A tyrosine stands on one of the target's helices, a turn beyond a proline and a turn before a leucine and a lysine, offering both a flat aromatic face and a polar tip. It belongs to a lipopolysaccharide assembly protein from Hydrogenivirga, paired here with a 74-residue helical minibinder.

The target sequence: MRVIPLALALYFSLVFSEPFCIKGVENDTREPYLNYALLKTVEKAVLEIGGELRCEGDAKGILIRIKNFKETPIAYTPQQRVSSYNLNLSFEVVVGDRSFSLSGVVPYSLVSGGLGDIPRRRAIDDLLDKIYLDLLQNLRR

The starting binder: SLDELYQELVARVLSGSPPDIRKAAKEFIREWMEEERRRGEEGGGPSEEDLEEIRRELEDFISFFEEFARRRRA

Backbone model:
């Protein structure tokens, strides 16, 4: 048995990745950053499992559906303004003819006098980082 | 607001809207940063580091969605 067939098989795997087409995000929330964050995260995950991103031909479709996005106050200033939130996110990923759901919770704090949107966006990124390995495991299934 | 810019850019890119979105977004970013700097001189505004972080994030956002839209059309 020659070693060349194994090397050719490895080369074939590196050149002929499974194609995926990320169709988009169903986002009924008031947070448009979720579209970007989820698409970016799922794109990264597809590439990490060895997939290819393209929308031609027989590409396997991916649709992301946001199921819950909620911010719950968890701390207040002496002036009784919210100073911290728990950010809850859950979403469904439909991949071809199957689907799975992921969820997470992260706290974040508001900064005095700053842009409130920056801490929330960082929290969304942190949440997605926390569940990233679960996303990979479910995409590989 | 910044949320409105993100929402508009997503809608335009996904709908296949005109290629001058990058120019419009850069102009909005510049104007928004100037206004926030003026507010910061009056106290309580974001730092220059925060403003630069937002600028980079918006530039990355635009580039990401331009590539995403191109891939969908190809």
């Amino acid at each position: 048995m020659r070693v060349i067939p194994l090397a050719l098989a490895l080369y074939f795997s590196l050149v002929f990745s499974e194609p995926f087409c990320i169709k988009g995000v169903e986002n009924d929330t008031r947070e448009p950053y979720l579209n970007y964050a989820l698409l970016k995260t799922v794109e990264k995950a597809v590439l990490e499992i060895g997939g290819e991103l393209r929308c031609e031909g027989d590409a396997k479709g991916i649709l992301i559906r946001i199921k819950n996005f909620k911010e719950t106050p968890i701390a207040y200033t002496p002036q009784q303004r919210v100073s911290s939130y728990n950010l809850n996110l859950s979403f469904e990923v439909v991949v071809g003819d199957r689907s799975f759901s992921l969820s997470g919770v992260v706290p974040y704090s508001l900064v005095s006098g700053g842009l409130g949107d920056i801490p929330r966006r960082r929290a969304i990124d942190d949440l997605l980082d926390k569940i990233y390995l679960d996303l990979l495991q479910n995409l590989r299934r | 607001s910044l949320d409105e810019l993100y929402q508009e850019l997503v809608a335009r890119v996904l709908s296949g809207s005109p290629p001058d979105i990058r120019k419009a977004a850069k102009e909005f970013i510049r104007e928004w940063m100037e206004e926030e700097r003026r507010r910061g001189e009056e106290g309580g505004g974001p730092s220059e580091e925060d403003l630069e972080e937002i600028r980079r994030e918006l530039e990355d956002f635009i580039s990401f969605f331009e590539e995403f839209a191109r891939r969908r059309r190809a």

All structures and binding effects here were computed from modelled interfaces, and none was measured. A script chose the swaps, and each step was built on and compared with the incumbent, the best design so far.

Step 1 made W32Y+F64Y, in the binder's second and third helices, and gave a poorer predicted binder. Both swaps put a hydroxyl-bearing ring in place of another aromatic. Neither the start nor this variant could be placed reliably on the target, so contacts offered no explanation.

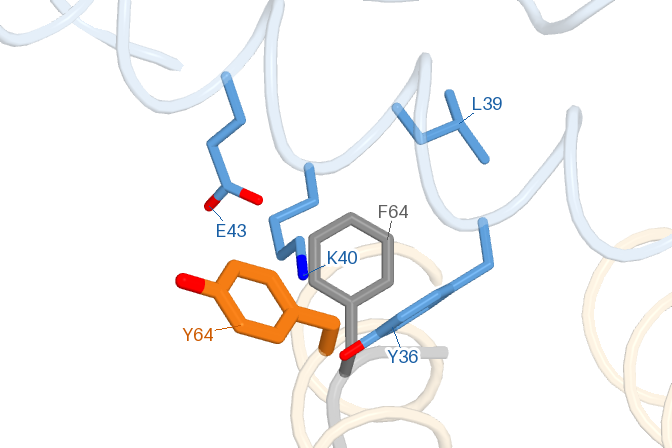
F64Y near target Y36, L39, K40 and E43, with the old side chain gray, the new one orange and target residues blue. Throughout, dashed lines are the polar contacts of just the one model drawn; some don't hold up in repeat predictions, and the text doesn't count them.

With D3N+G44E+F61M in step 2, the modelled interface improved greatly, and a well-defined pose emerged. N3, in the first helix, rested on target P32, and M61, in the third, lay against target Y36. The loop residue E44 found no lasting partner. Shedding a charge beside a proline and fitting a flexible side chain to a ring were both plausible benefits, but no swap was isolated. All three carried forward in the new incumbent.

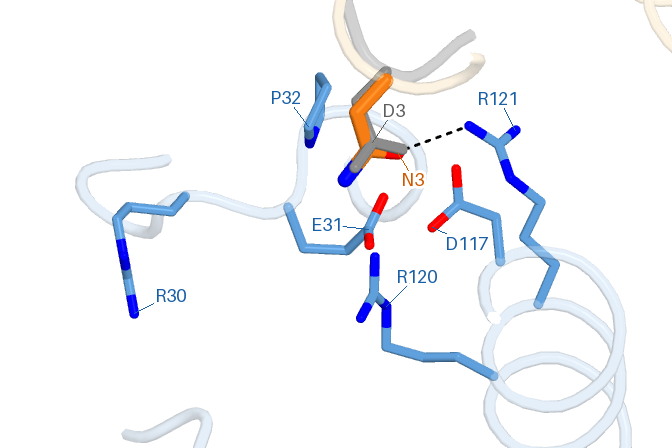
D3N with target R30, E31, P32, D117, R120 and R121.

Step 3 tried F64Y alone, which was predicted to destabilize the complex. Binder F64 had nestled among target Y36, L39, K40 and E43. Tyrosine kept those neighbors and added hydrogen bonds to E43 and the L39 backbone, but binder R71 and R72 lost packing against target R54 and K23, respectively. The new bonds perhaps did not repay the cost of accommodating a hydroxyl.

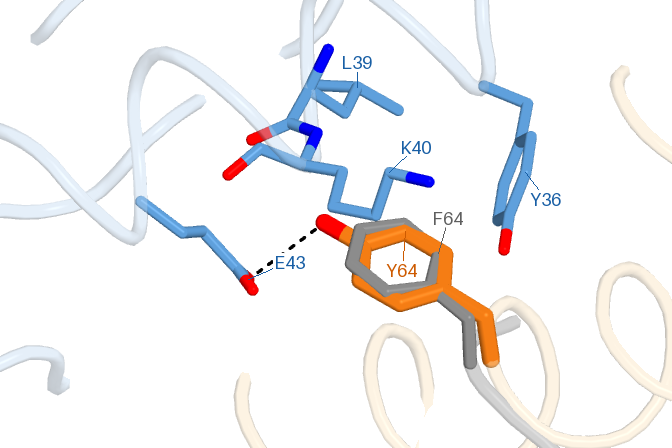
F64Y among target Y36, L39, K40 and E43.

N3E+Y6D+F64A, in step 4, made a far poorer predicted binder, with no reliable pose. Binder N3 had touched target P32, Y6 had covered P32 and Y33, and F64 had filled the patch beside Y36. Removing two rings while adding acids near nonpolar surface probably took away too much packing.

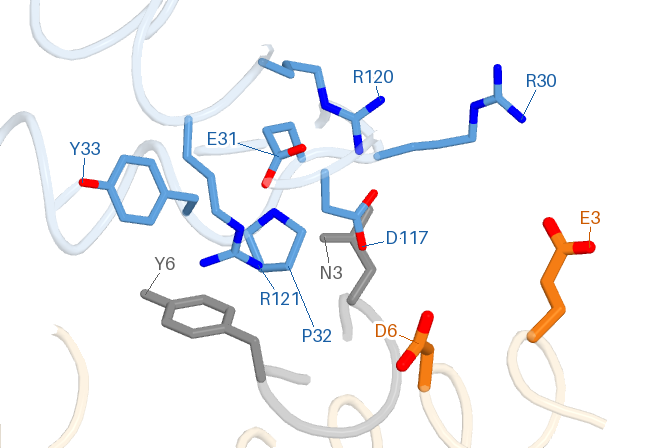
Y6D and N3E, laid onto the earlier design's pose, near target P32, Y33 and R121.

Step 5, E53S+D60Q, was predicted to be harmless but no gain, so the incumbent stayed. In the binder's third helix, serine gave up the salt bridge from E53 to target R122, while position 60 only grazed target Y36 before and after. That salt bridge appeared dispensable.

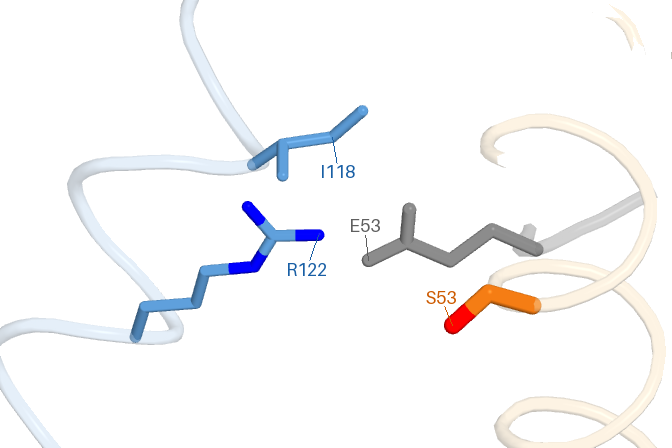
E53S beside target I118 and R122.

Under L2M+R72Y, in step 6, the modelled interface deteriorated. Near the binder's N terminus, L2 had leaned on target D117 and R121, whereas methionine merely brushed L115 and D117. At the far end, Y72 lay along target L53, R54 and C55 without arginine's hydrogen bond to the K23 backbone. Binder D50 and E53 gained packing, but Y6 and R71 lost some, leaving the cause unclear.

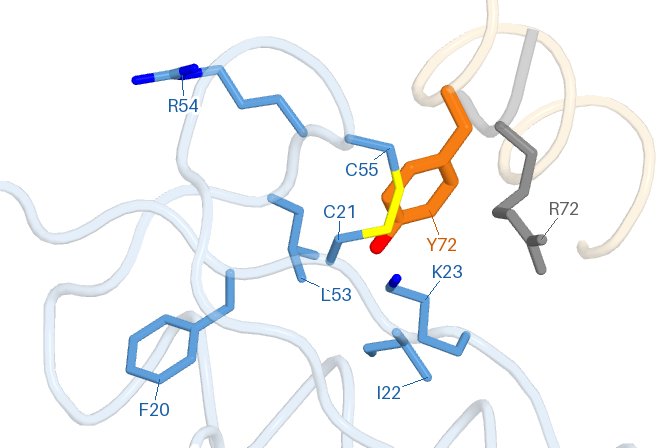
R72Y near target K23, L53, R54 and C55.

E53R+F68Y left predicted binding about level in step 7 and was not kept. R53 lost the salt bridge to target R122 and only skimmed I118. In the same binder helix, Y68 retained phenylalanine's contact with target L39, reached I22, and hydrogen bonded to the backbone of I22 and K23. Either the effects cancelled or neither mattered much.

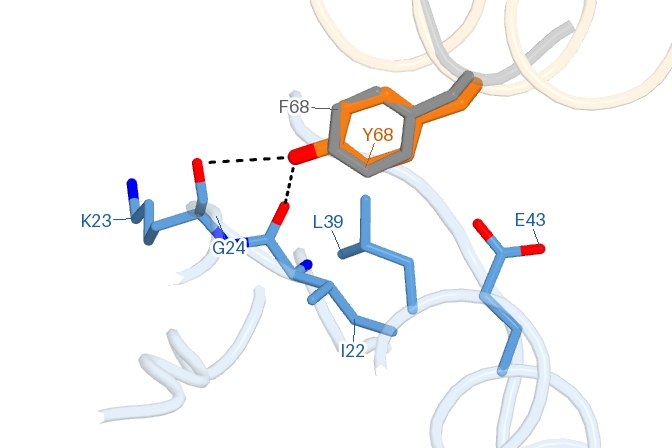
F68Y with target I22, K23, G24, L39 and E43.

Step 8 introduced F64W, and it was predicted to be harmful. Tryptophan met the same target residues as phenylalanine, and binder V10 drew closer to target N35. However, binder F68 came off target L39, and R71 off L53 and R54. As with tyrosine, a bigger ring seemed to unsettle the rest of the helix.

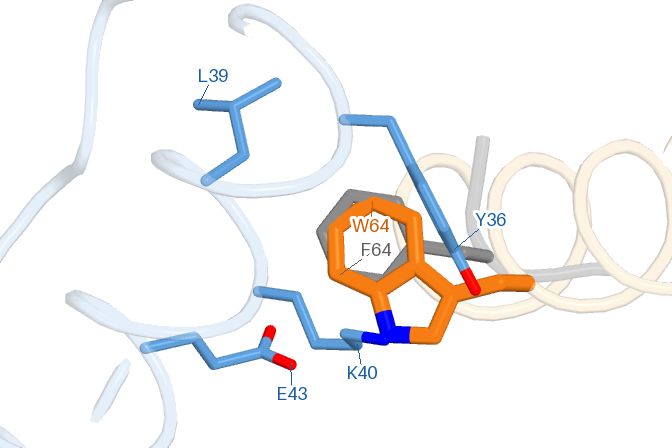
F64W among target Y36, L39, K40 and E43.

For N3A+Y6F+R71W, step 9, the modelled interface was essentially no better or worse, and the incumbent remained. A3 had less contact with target P32, while F6 covered P32 and Y33 as tyrosine had. W71 exchanged a salt bridge to target E43 for a hydrogen bond and extended its packing from L53 and R54 to I22 and C55. Binder R72 lost packing and moved its backbone bond from target K23 to I22, so the gains may have been offset.

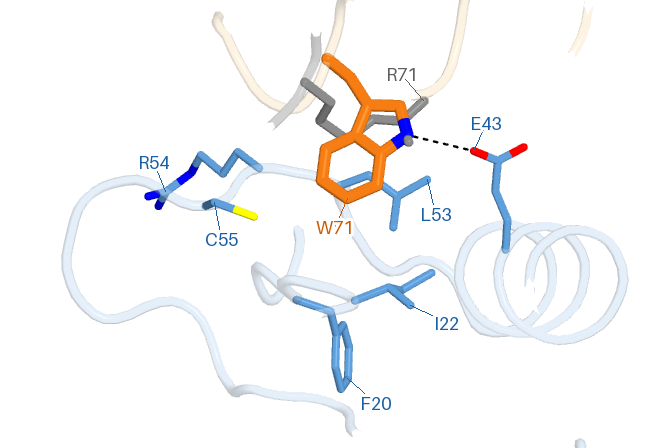
R71W with target I22, E43, L53, R54 and C55.

Step 10 combined E57F+F64W and was predicted to destabilize the complex severely. The pose became uncertain. F64W had already fared poorly alone, and phenylalanine at binder position 57 could not replace glutamate's salt bridge to target R121. Losing that charge, or adding another bulky ring, may have compounded the problem.

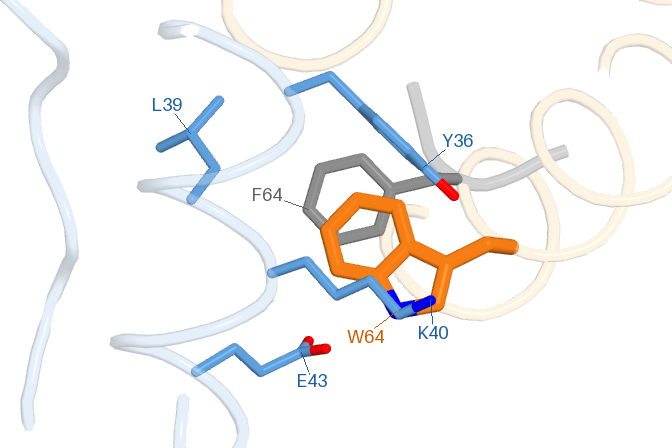
F64W near target Y36, L39, K40 and E43.

V10Y, in step 11, produced a better predicted binder. From the first helix, valine had only just reached target N35. Tyrosine settled against N35 and L39 and hydrogen bonded to the backbone of V25, although binder R72 lost some packing. The longer side chain apparently filled unused space and brought its hydroxyl to a partner. This became the incumbent.

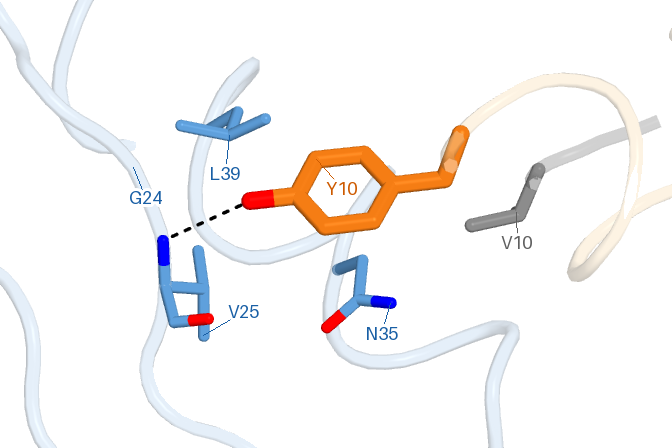
V10Y with target G24, V25, N35 and L39.

In step 12, R71N+R72Y+A74V made the modelled interface deteriorate sharply. The short, neutral N71 lost the salt bridge to target E43 and most contact with L53 and R54. Y72 traded the bond to the target's K23 backbone for one to I22 and lay against C21 and C55, while the terminal V74 pressed closer to target E56. Since tryptophan had been tolerated at 71, lost reach was a plausible cause, though R72Y had also featured in an earlier setback.

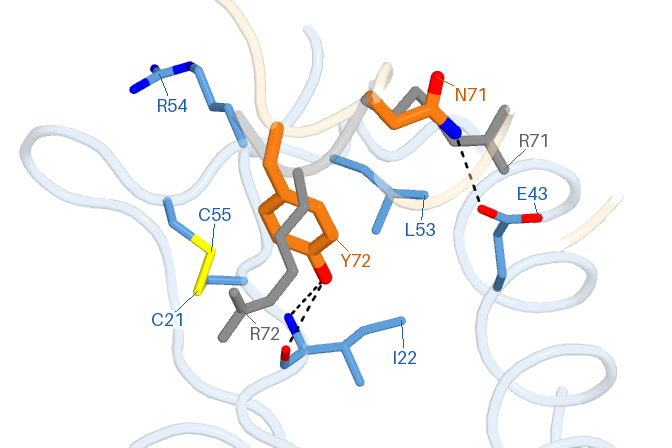
R72Y and R71N, with the old binder laid onto the new pose, near target C21, I22, E43, L53, R54 and C55.

Step 13 brought E57D+R72I, predicted to be roughly neutral, and the incumbent held. In this background, neither acid at binder position 57 had a steady partner. I72 dropped the hydrogen bond to the K23 backbone and only grazed the target from C21 to K23 and at C55, suggesting that this bond was not essential.

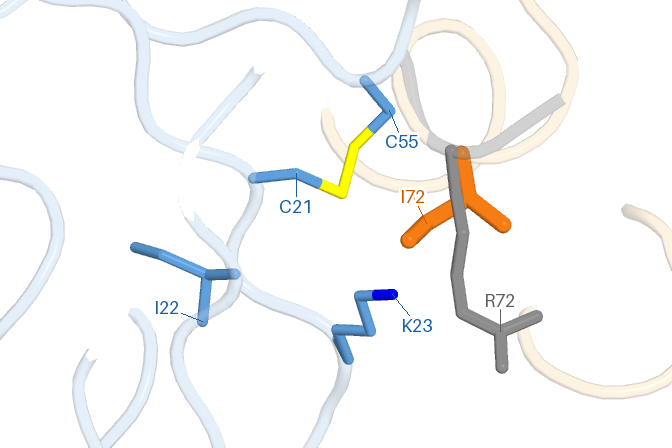
R72I near target C21, I22, K23 and C55.

L2T, in step 14, was predicted to be harmful. Threonine actually sat closer to target R121 than leucine had, but binder Y10 lost its hold on target V25 and L39, and R72 its bond to K23. A small change at the helix tip may have shifted the binder away from more valuable contacts.

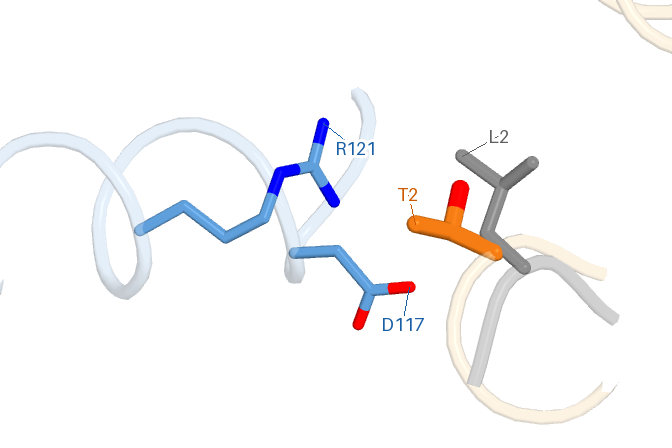
L2T beside target D117 and R121.

Step 15 paired Q7L+I54D and yielded a poorer predicted binder. L7, in the first helix, touched target P32 as glutamine had. D54, in the third, stayed against target I118 and added a salt bridge to R121. Hydrogen bonds appeared elsewhere, while binder W32 left target L115. Putting a charge against the greasy I118 may have cost more than these additions returned.

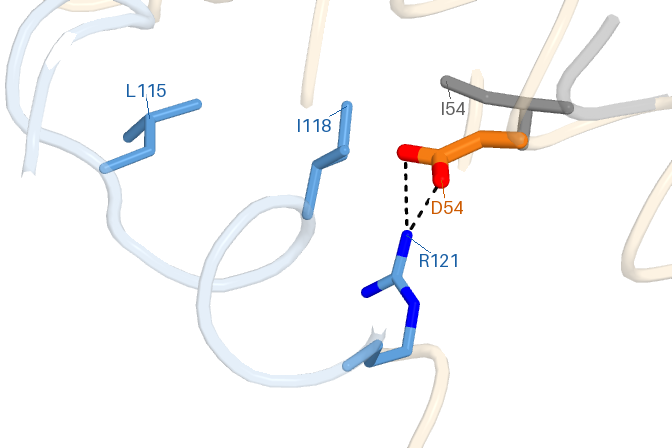
I54D with target L115, I118 and R121.

N3S+F68L, step 16, was predicted to destabilize the complex strongly. Serine still met target P32, but where binder F68 had spanned target I22 and L39, leucine scarcely reached L39. Binder W32 again left target L115. The missing ring was the likelier cause, though it was not tested alone.

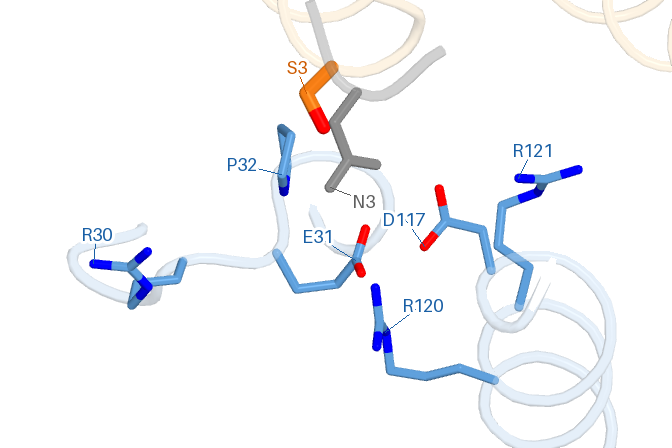
N3S with target R30, E31, P32, D117, R120 and R121.

With Y6F+F65Y in step 17, the modelled interface improved greatly. F6 kept tyrosine's contacts with target P32, Y33 and R121. Y65, in the third helix, stayed against target Y36 and added a hydrogen bond to its backbone. Binder D50 gained contact with target I118 and M61 with Y33, while W32 lost L115. The new bond was an appealing explanation, but the swaps came together, and both carried forward.

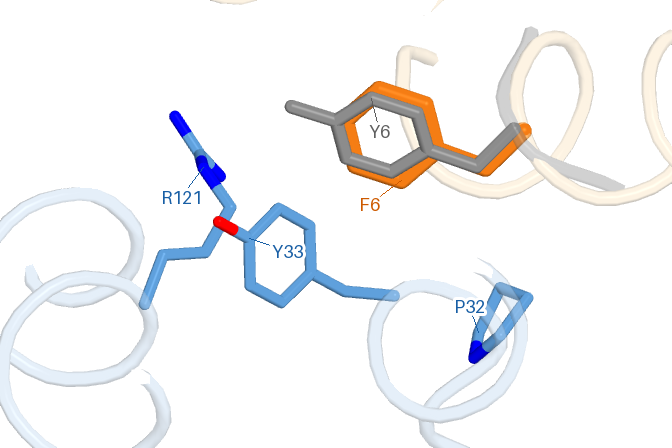
Y6F with target P32, Y33 and R121.

That design was the best overall, a far better predicted binder than the start, with a confidently modelled interface. It carried D3N+Y6F+V10Y+G44E+F61M+F65Y.

Its sequence: SLNELFQELYARVLSGSPPDIRKAAKEFIREWMEEERRRGEEGEGPSEEDLEEIRRELEDMISFYEEFARRRRA

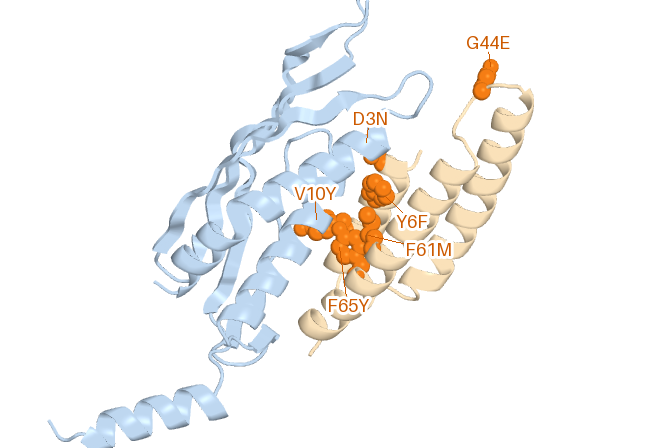
The final complex, with the target pale blue, the binder pale orange and side chains that differ from the start as orange spheres.

The predictions favored a binder that surrounds target Y36 from its third helix, with methionine at 61, phenylalanine at 64 and tyrosine at 65, and that covers target I22 and L39 with a ring at 68. From the first helix, they favored an aromatic at 6 over target P32 and Y33, a neutral residue at 3, and tyrosine at 10 reaching the V25 backbone. At the edges, the preferred design kept leucine at 2, nonpolar I54 against target I118, E57 near target R121, and a long side chain at 71 by target E43 and L53. Binder positions 53 and 72 looked more forgiving.

The predictions argued against enlarging F64 or putting threonine at 2 and, with less certainty because the swaps were combined, against acids at 3, 6 or 54, tyrosine at 72, and smaller side chains at 64, 68 or 71. They favored hydroxyls that reached the target's backbone while leaving the surrounding aromatic packing in place.